# Fitting a nanobody to the surface of HypA

A surface that mixes hydrophobic and charged side chains poses a chemical problem: covering the oily parts pays, but any polar group stripped of water needs a new partner. That was the problem a nanobody faced on the hydrogenase maturation factor HypA, from the Terrabacteria group. Every structure here was modelled, and every verdict on binding was a prediction drawn from those models, not a measurement.

The target sequence was: MHELPITENILSIALKHAQAAGARRVTDIHIVLGKFSSIVDDSVQFYWDLISGGTICEGARLHFQRLTPRMRCQDCQHEFEVTGEIQPCPQCNSLNLTLLSGDEFYLESIEIER

The starting nanobody was: QVQLVESGGGLAKPGGSLRLSCVATGTLYSIDIMGWYRQAPGKDRELVAEIYKYGVRWYADSVKGRFTISRDDAKNAVYLQMSDLKSEDTAVYYCNIIDKDEDSEDDTEYVYWGQGTRVTVSS

Predicted starting complex, target first:
Amino acid sequence: MHELPITENILSIALKHAQAAGARRVTDIHIVLGKFSSIVDDSVQFYWDLISGGTICEGARLHFQRLTPRMRCQDCQHEFEVTGEIQPCPQCNSLNLTLLSGDEFYLESIEIER
Amino acid sequence: QVQLVESGGGLAKPGGSLRLSCVATGTLYSIDIMGWYRQAPGKDRELVAEIYKYGVRWYADSVKGRFTISRDDAKNAVYLQMSDLKSEDTAVYYCNIIDKDEDSEDDTEYVYWGQGTRVTVSS
């Protein structure tokens, strides 16, 4: 997965909202991503450092919040959290599982200077 | 007729916490900015924190890292979570909103202020 297009999208959204608020600088960026997301924090940080130069987001501190994945068993409808490797349904031992959450990636908030 | 009602002020010890609330009632268009100001005895009113639409936040340097502003648009409310309180945080705190009529020709803005809630931090 290319982290560059996703990082560009976050920067675009942050710039749009910061400019609408009359910001001189963006100091902090809060990003939510699921633990099962293929997005790697260090890759996002690397591309951010590369593409944010010359913008009011340059030098902003990135904060990543990882969400614990949740699954649903399609055979018994049991929902459970996954903290390690994906396992069979703890209730019925089925492998017929659907991901409910844990692959998210989005901008949660920004902090600015004026 | 819009009214702002503040609550949550009071006495705290240094290092303590308080949570200020402000709820706007009345007919509003679209609240653009909500914020908290404070005025210490003998000083000018100063802006402490603002929150814009879409999760954009601003903090004065003196409170950054200690205070958190949030809003609930369903309730027309703004909150200030104050942590690690210091004696210099002693002041009357005023909530403020800027309500914007985006359908008007000039995007008319209406500014409203609360009556203030007193915060005292003393040992």

Numbering ran sequentially along each chain, without an antibody scheme.

## The CDR2 loop

We began with Gly55→Pro and Arg57→Tyr in the binder's CDR2. The starting nanobody had no reliable placement, so neither old residue had assignable contacts. The pair was predicted to destabilize the complex, and placement stayed too uncertain to say why.

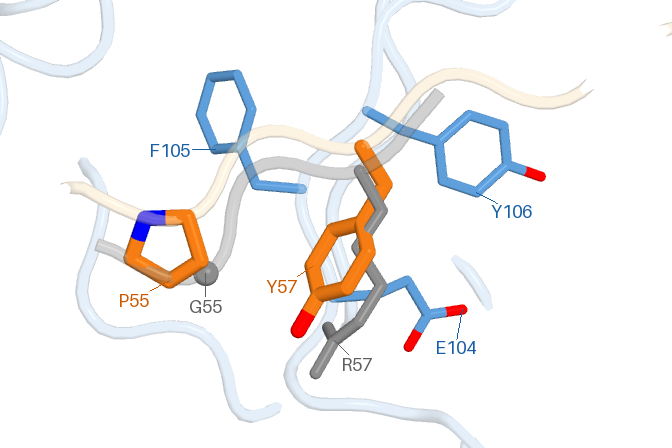
Gly55→Pro and Arg57→Tyr near target Glu104, Phe105 and Tyr106, with the old binder overlaid on the new pose (old side chains gray, new orange, target blue). These views use one predicted model apiece and draw its polar contacts as dashes; a bond that most other predictions lack is treated as absent in the text.

Again from the start came Arg57→Ile with Trp58→Tyr. These substitutions were predicted to stabilize the complex, and the design became the running best. Ile57 made backbone-to-backbone hydrogen bonds with target Ile110 and Ile112 and leaned on Glu111, while Tyr58 lay against target Arg114. Isoleucine favors extended backbone and may have helped CDR2 pair with this strand, though neither substitution was tested alone.

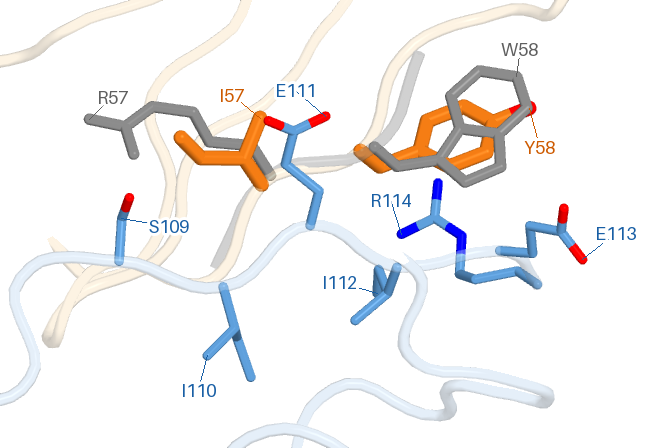
Arg57→Ile and Trp58→Tyr along target Ser109 through Arg114.

## Between the helix and the strand

Tyr52→Ile replaced a ring that touched Ala21 in the target's helix and hydrogen-bonded to its Arg114, while Ile57→Ser changed the strand-pairing residue. The prediction was a much less stable complex, with no dependable pose. Lost packing and weaker strand preference were both plausible causes.

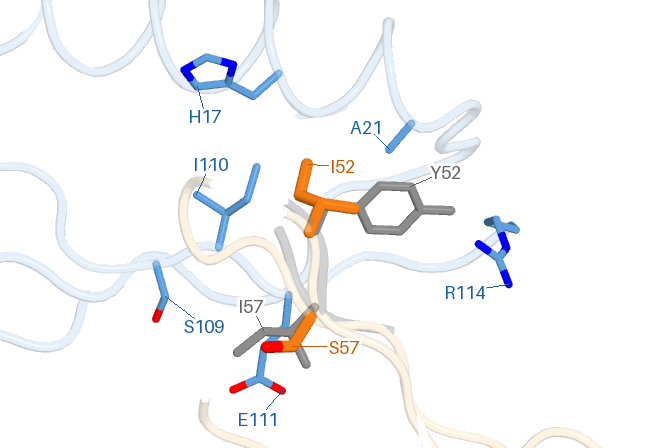
Tyr52→Ile and Ile57→Ser on the earlier pose, near target Ala21, Ile110 and Arg114.

Target Arg114 also formed a salt bridge with binder Glu50, besides meeting Tyr58. Changing both partners, through Glu50→Trp and Tyr58→Glu, was predicted to destabilize the complex severely. Apparently a relocated acid could not replace that arrangement.

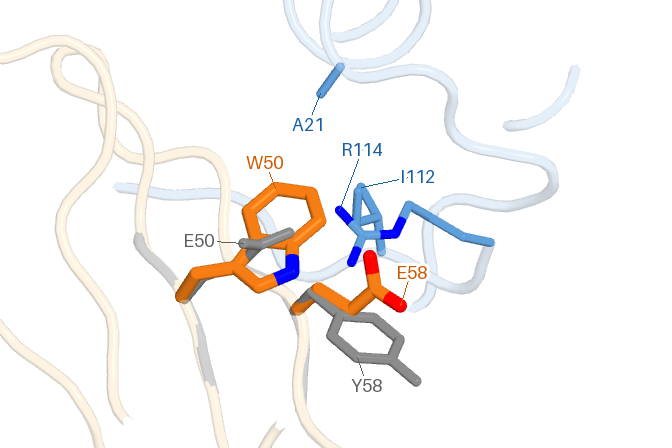
Glu50→Trp and Tyr58→Glu on the earlier pose, near target Ile112 and Arg114.

Binder Val56 nestled among target His17, Ala21, Ile110 and Ile112. Val56→Ser came with Tyr58→Gln at the Arg114 contact, and predicted stability fell sharply. Serine probably suited that largely hydrophobic patch poorly, although the lost ring could also have mattered.

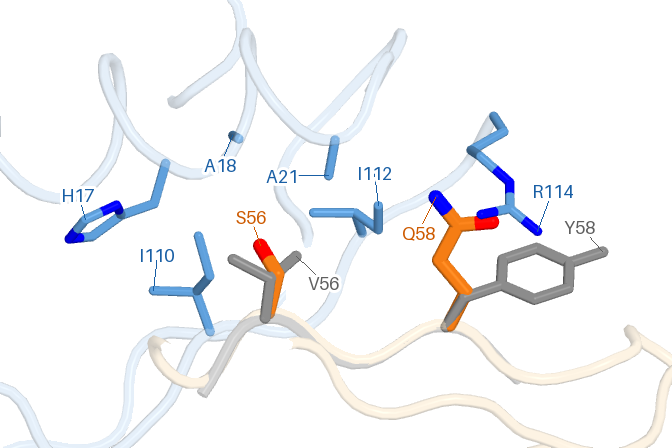
Val56→Ser and Tyr58→Gln on the earlier pose, near target His17, Ile112 and Arg114.

Tyr52→Asp alone removed the ring that reached target Ala21 and Arg114. It was predicted to destabilize the complex greatly. In this background, the short aspartate seemingly could not take over those contacts.

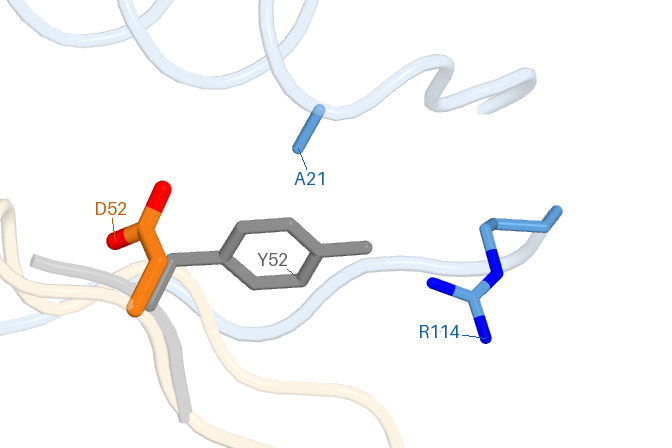
Tyr52→Asp on the earlier pose, near target Ala21 and Arg114.

The next design combined Gly55→Thr, where the backbone bonded to target Ile110, with Val56→Gln at the hydrophobic patch and Ile57→Trp along the strand. Computed stability dropped steeply. Burying a polar amide may have been costly, but no trustworthy pose remained to check.

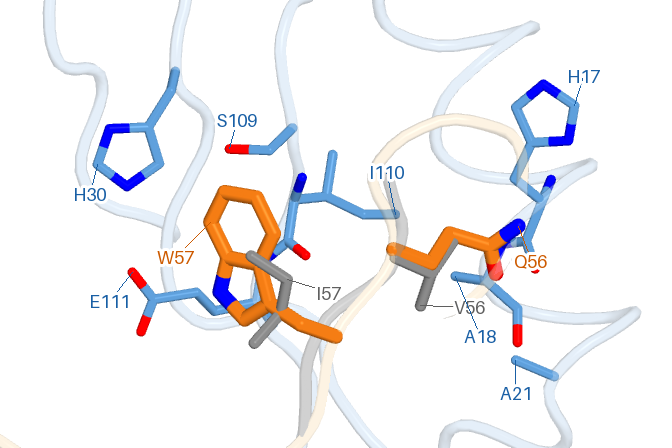
Val56→Gln and Ile57→Trp on the earlier pose, near target His17, Ala21 and Ile110.

Glu50→Gly, Tyr54→Arg and Gly55→Ser altered the partners of target Arg114, His17 and Ile110, respectively. Together they were predicted to destabilize the complex strongly, perhaps because a salt bridge and an aromatic contact went at once.

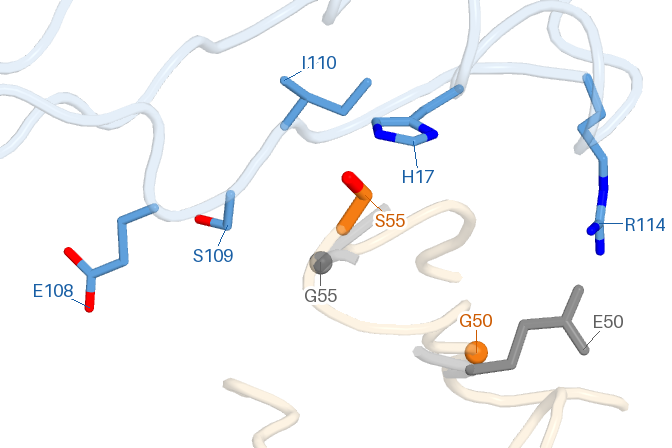
Glu50→Gly and Gly55→Ser on the earlier pose, near target Ile110 and Arg114.

## The tyrosines around the strand

Tyr52→Phe removed the hydroxyl from a partner of target Arg114, while Ile57→Leu and Tyr59→Glu changed residues resting on target Glu111. The modelled complex was far less stable. A lost hydrogen bond or repulsion between glutamates could have contributed.

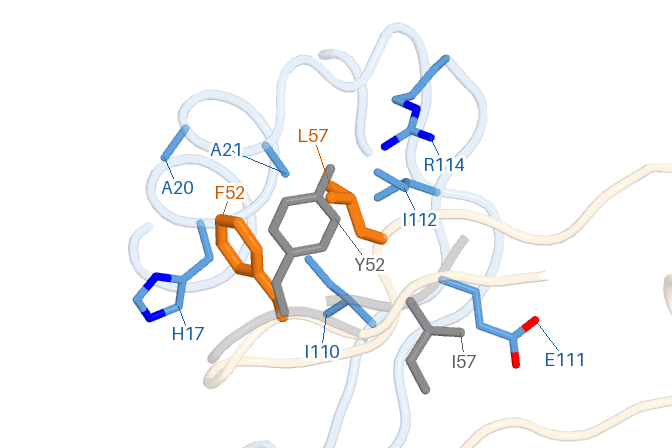
Tyr52→Phe and Ile57→Leu on the earlier pose, near target Ala21, Glu111 and Arg114.

Tyr54→Asn and Tyr58→Phe, facing target His17 and Arg114, were joined by Glu105→Gly at a CDR3 position without lasting contacts. A large destabilization was predicted. The missing ring at 54 might have sufficed, leaving the value of Tyr58's hydroxyl unknown.

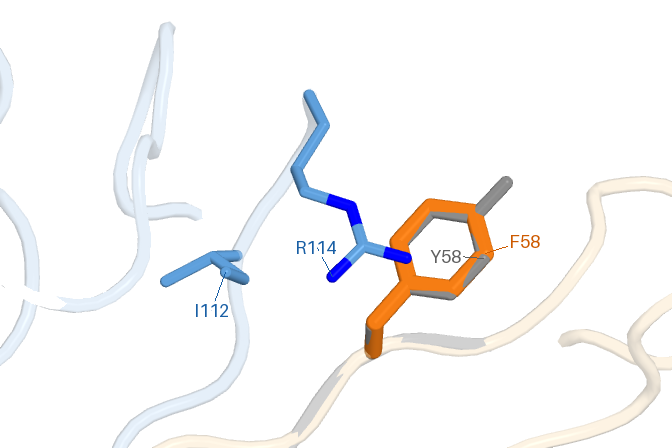
Tyr58→Phe on the earlier pose, near target Ile112 and Arg114.

Ile57→Arg and Tyr58→Trp restored the starting residues opposite the target's strand and Arg114, alongside Glu102→Pro at a CDR3 position with no steady partner. This was predicted to destabilize the complex. Placement became uncertain again, consistent with the earlier pair having supported it.

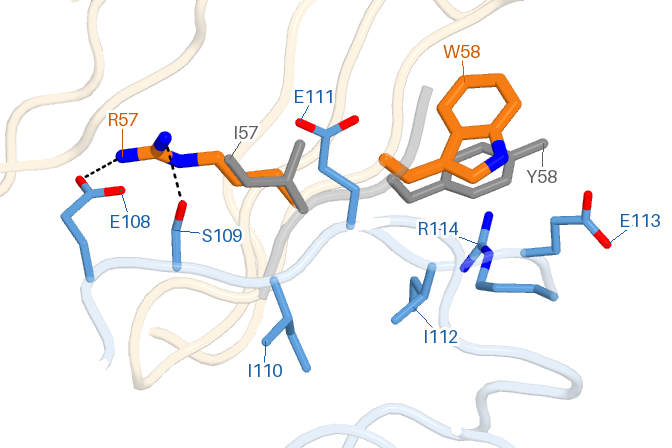
Ile57→Arg and Tyr58→Trp along target Glu108 through Arg114.

Then came Tyr58→Glu by itself, exchanging the ring against target Arg114 for an acid. Predicted stability suffered heavily. Arginine's flat guanidinium group often rests on aromatic rings, and such packing may have been worth more here than an opposite charge.

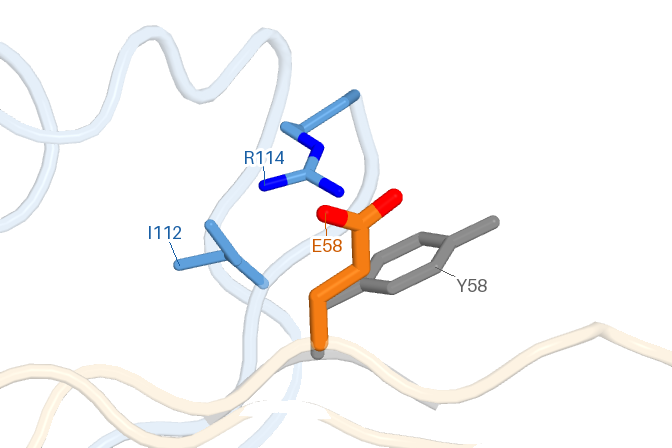
Tyr58→Glu on the earlier pose, near target Ile112 and Arg114.

Next door, Tyr59 lay against target Glu111. Tyr59→Asp was predicted to destabilize the complex markedly, probably by removing packing surface and bringing like charges together.

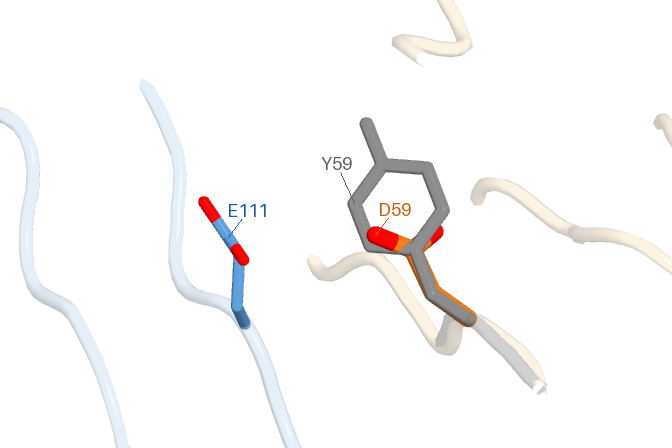
Tyr59→Asp on the earlier pose, near target Glu111.

Tyr54→Ile, Gly55→Ala and Tyr59→Ser changed the residues meeting target His17, Ile110 and Glu111. The complex was computed to be much weaker. No charge had been added, which suggested that the rings themselves mattered, though alanine's share was unresolved.

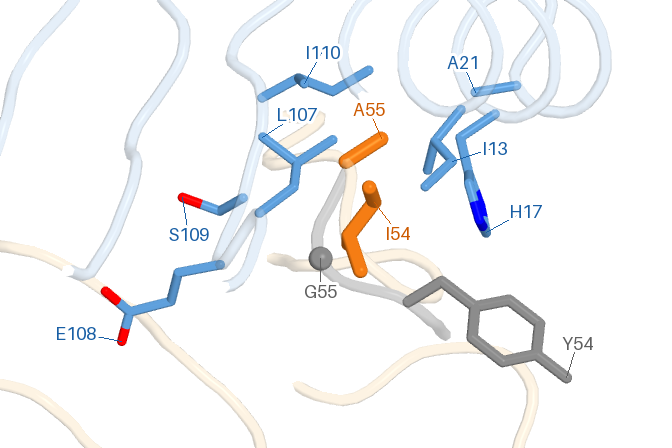
Tyr54→Ile and Gly55→Ala near target His17, Ser109 and Ile110.

Tyr54→Asn, now alone, replaced the ring on target His17. It was predicted to destabilize the complex substantially, and the pose became unreliable. A small amide likely could not cover the histidine as tyrosine had.

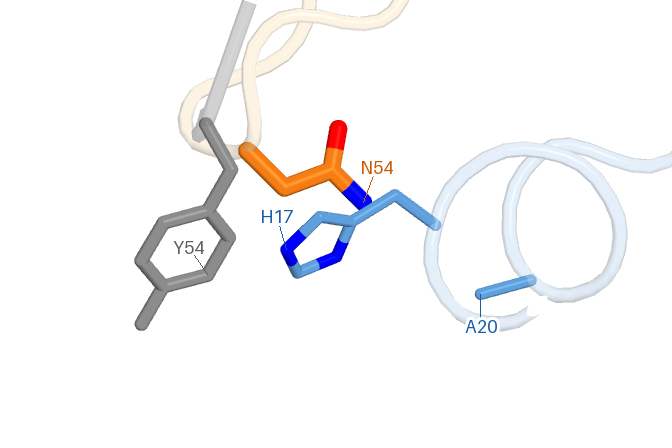
Tyr54→Asn on the earlier pose, near target His17 and Ala20.

## CDR3 and the CDR2 contacts

The binder's own Val111, in CDR3, had no persistent contact with HypA. Val111→Asp was predicted to stabilize the complex and joined the running best. The aspartate found no steady partner either, although binder Tyr58 now also touched target Ile112. The effect may have been indirect; local contacts did not explain it.

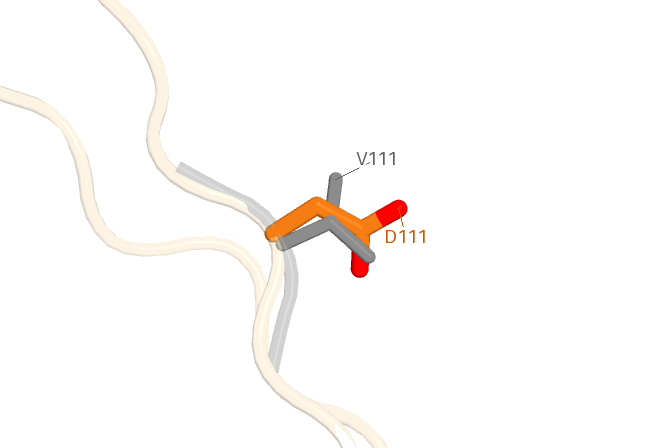
Val111→Asp in the binder, with no target residue near enough to draw.

On that background, Tyr54→Phe, Ile57→Gly and Tyr58→Glu altered the partners of target His17, the strand backbone, and Ile112 and Arg114. A major loss of stability was predicted. Glutamate at 58 had already fared badly alone, and glycine may have loosened the strand.

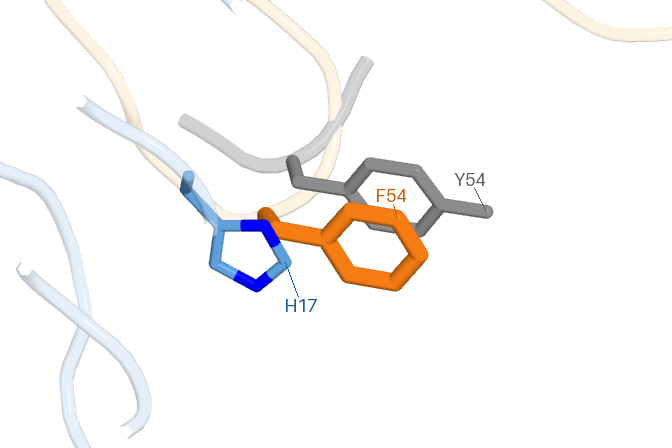
Tyr54→Phe beside target His17.

Glu50→Pro, Ile57→Val and Tyr58→Asp changed the salt bridge to target Arg114, the strand-pairing residue and the neighboring ring. The combination was predicted to destabilize the complex greatly. Arg114 stood to lose its established partners, and proline might have distorted the binder's backbone.

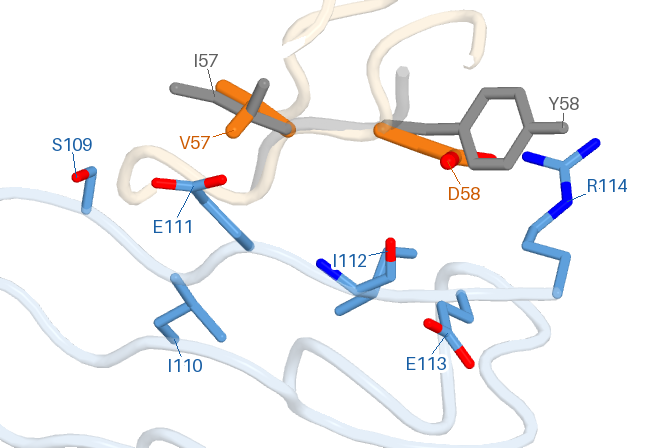
Ile57→Val and Tyr58→Asp along target Ser109 through Arg114.

## CDR1 and the CDR2 turn

Asp32→Asn, at a CDR1 position without steady contacts, came with Tyr52→Asp and Gly55→Tyr. By then Tyr52 only rested on target Ala21, and Gly55 bonded to the backbone of target Ile110. The design was predicted to stabilize the complex and became the running best. Tyr55 kept the backbone bond and added packing against target Ser109, Asp52 merely grazed Ala21, and Asn32 stayed unengaged. The new ring may have offset the loss at 52, where aspartate alone had earlier been harmful, but the background had changed too, and no single substitution could be credited.

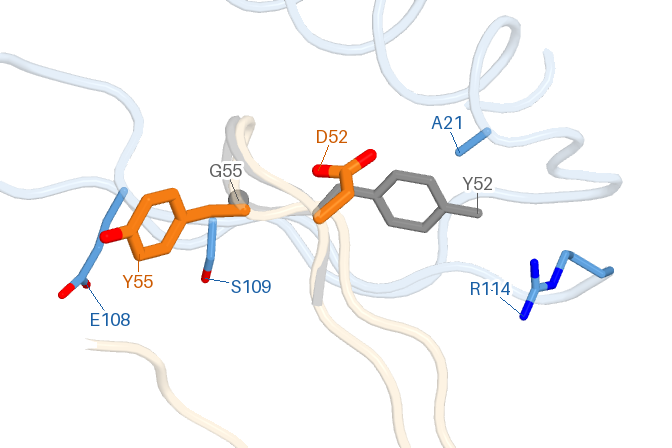
Tyr52→Asp and Gly55→Tyr near target Ala21, Ser109 and Arg114.

## What this surface asked of a binder

That design was the best overall, carrying Asp32→Asn, Tyr52→Asp, Gly55→Tyr, Arg57→Ile, Trp58→Tyr and Val111→Asp. Its complex was predicted to be far more stable than the starting one, with moderate confidence in the interface.

Its sequence was: QVQLVESGGGLAKPGGSLRLSCVATGTLYSINIMGWYRQAPGKDRELVAEIDKYYVIYYADSVKGRFTISRDDAKNAVYLQMSDLKSEDTAVYYCNIIDKDEDSEDDTEYDYWGQGTRVTVSS

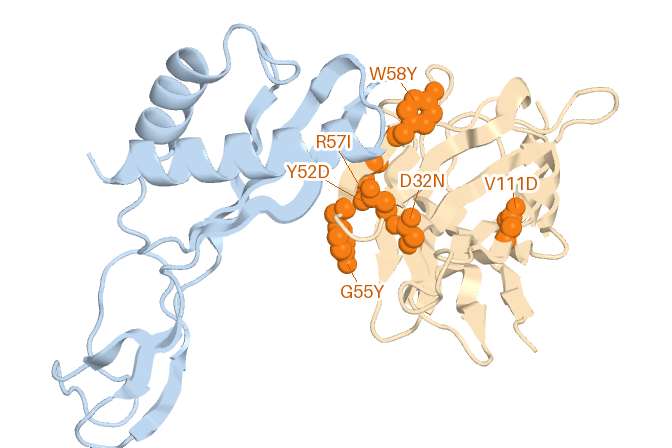
The whole final complex, with the target pale blue, the binder pale orange and side chains that differ from the start as orange spheres.

The predictions favored an interface carried by CDR2, with the backbone at binder positions 55 and 57 paired to the target strand at Ile110 and Ile112. Isoleucine suited 57, position 55 accommodated glycine or tyrosine, and hydrophobic Val56 sat between helix and strand. Binder Glu50 supplied a salt bridge to target Arg114, and framework Lys64, never varied, hydrogen-bonded to target Thr27.

The clearest evidence, from single substitutions, favored tyrosines at binder positions 54, 58 and 59, against target His17, Arg114 and Glu111. The predictions argued against a small amide at 54, against acids at 58 or 59 and, less directly, against polar residues at 56. Even beside the target's arginine, they preferred an aromatic ring at 58 to a complementary charge.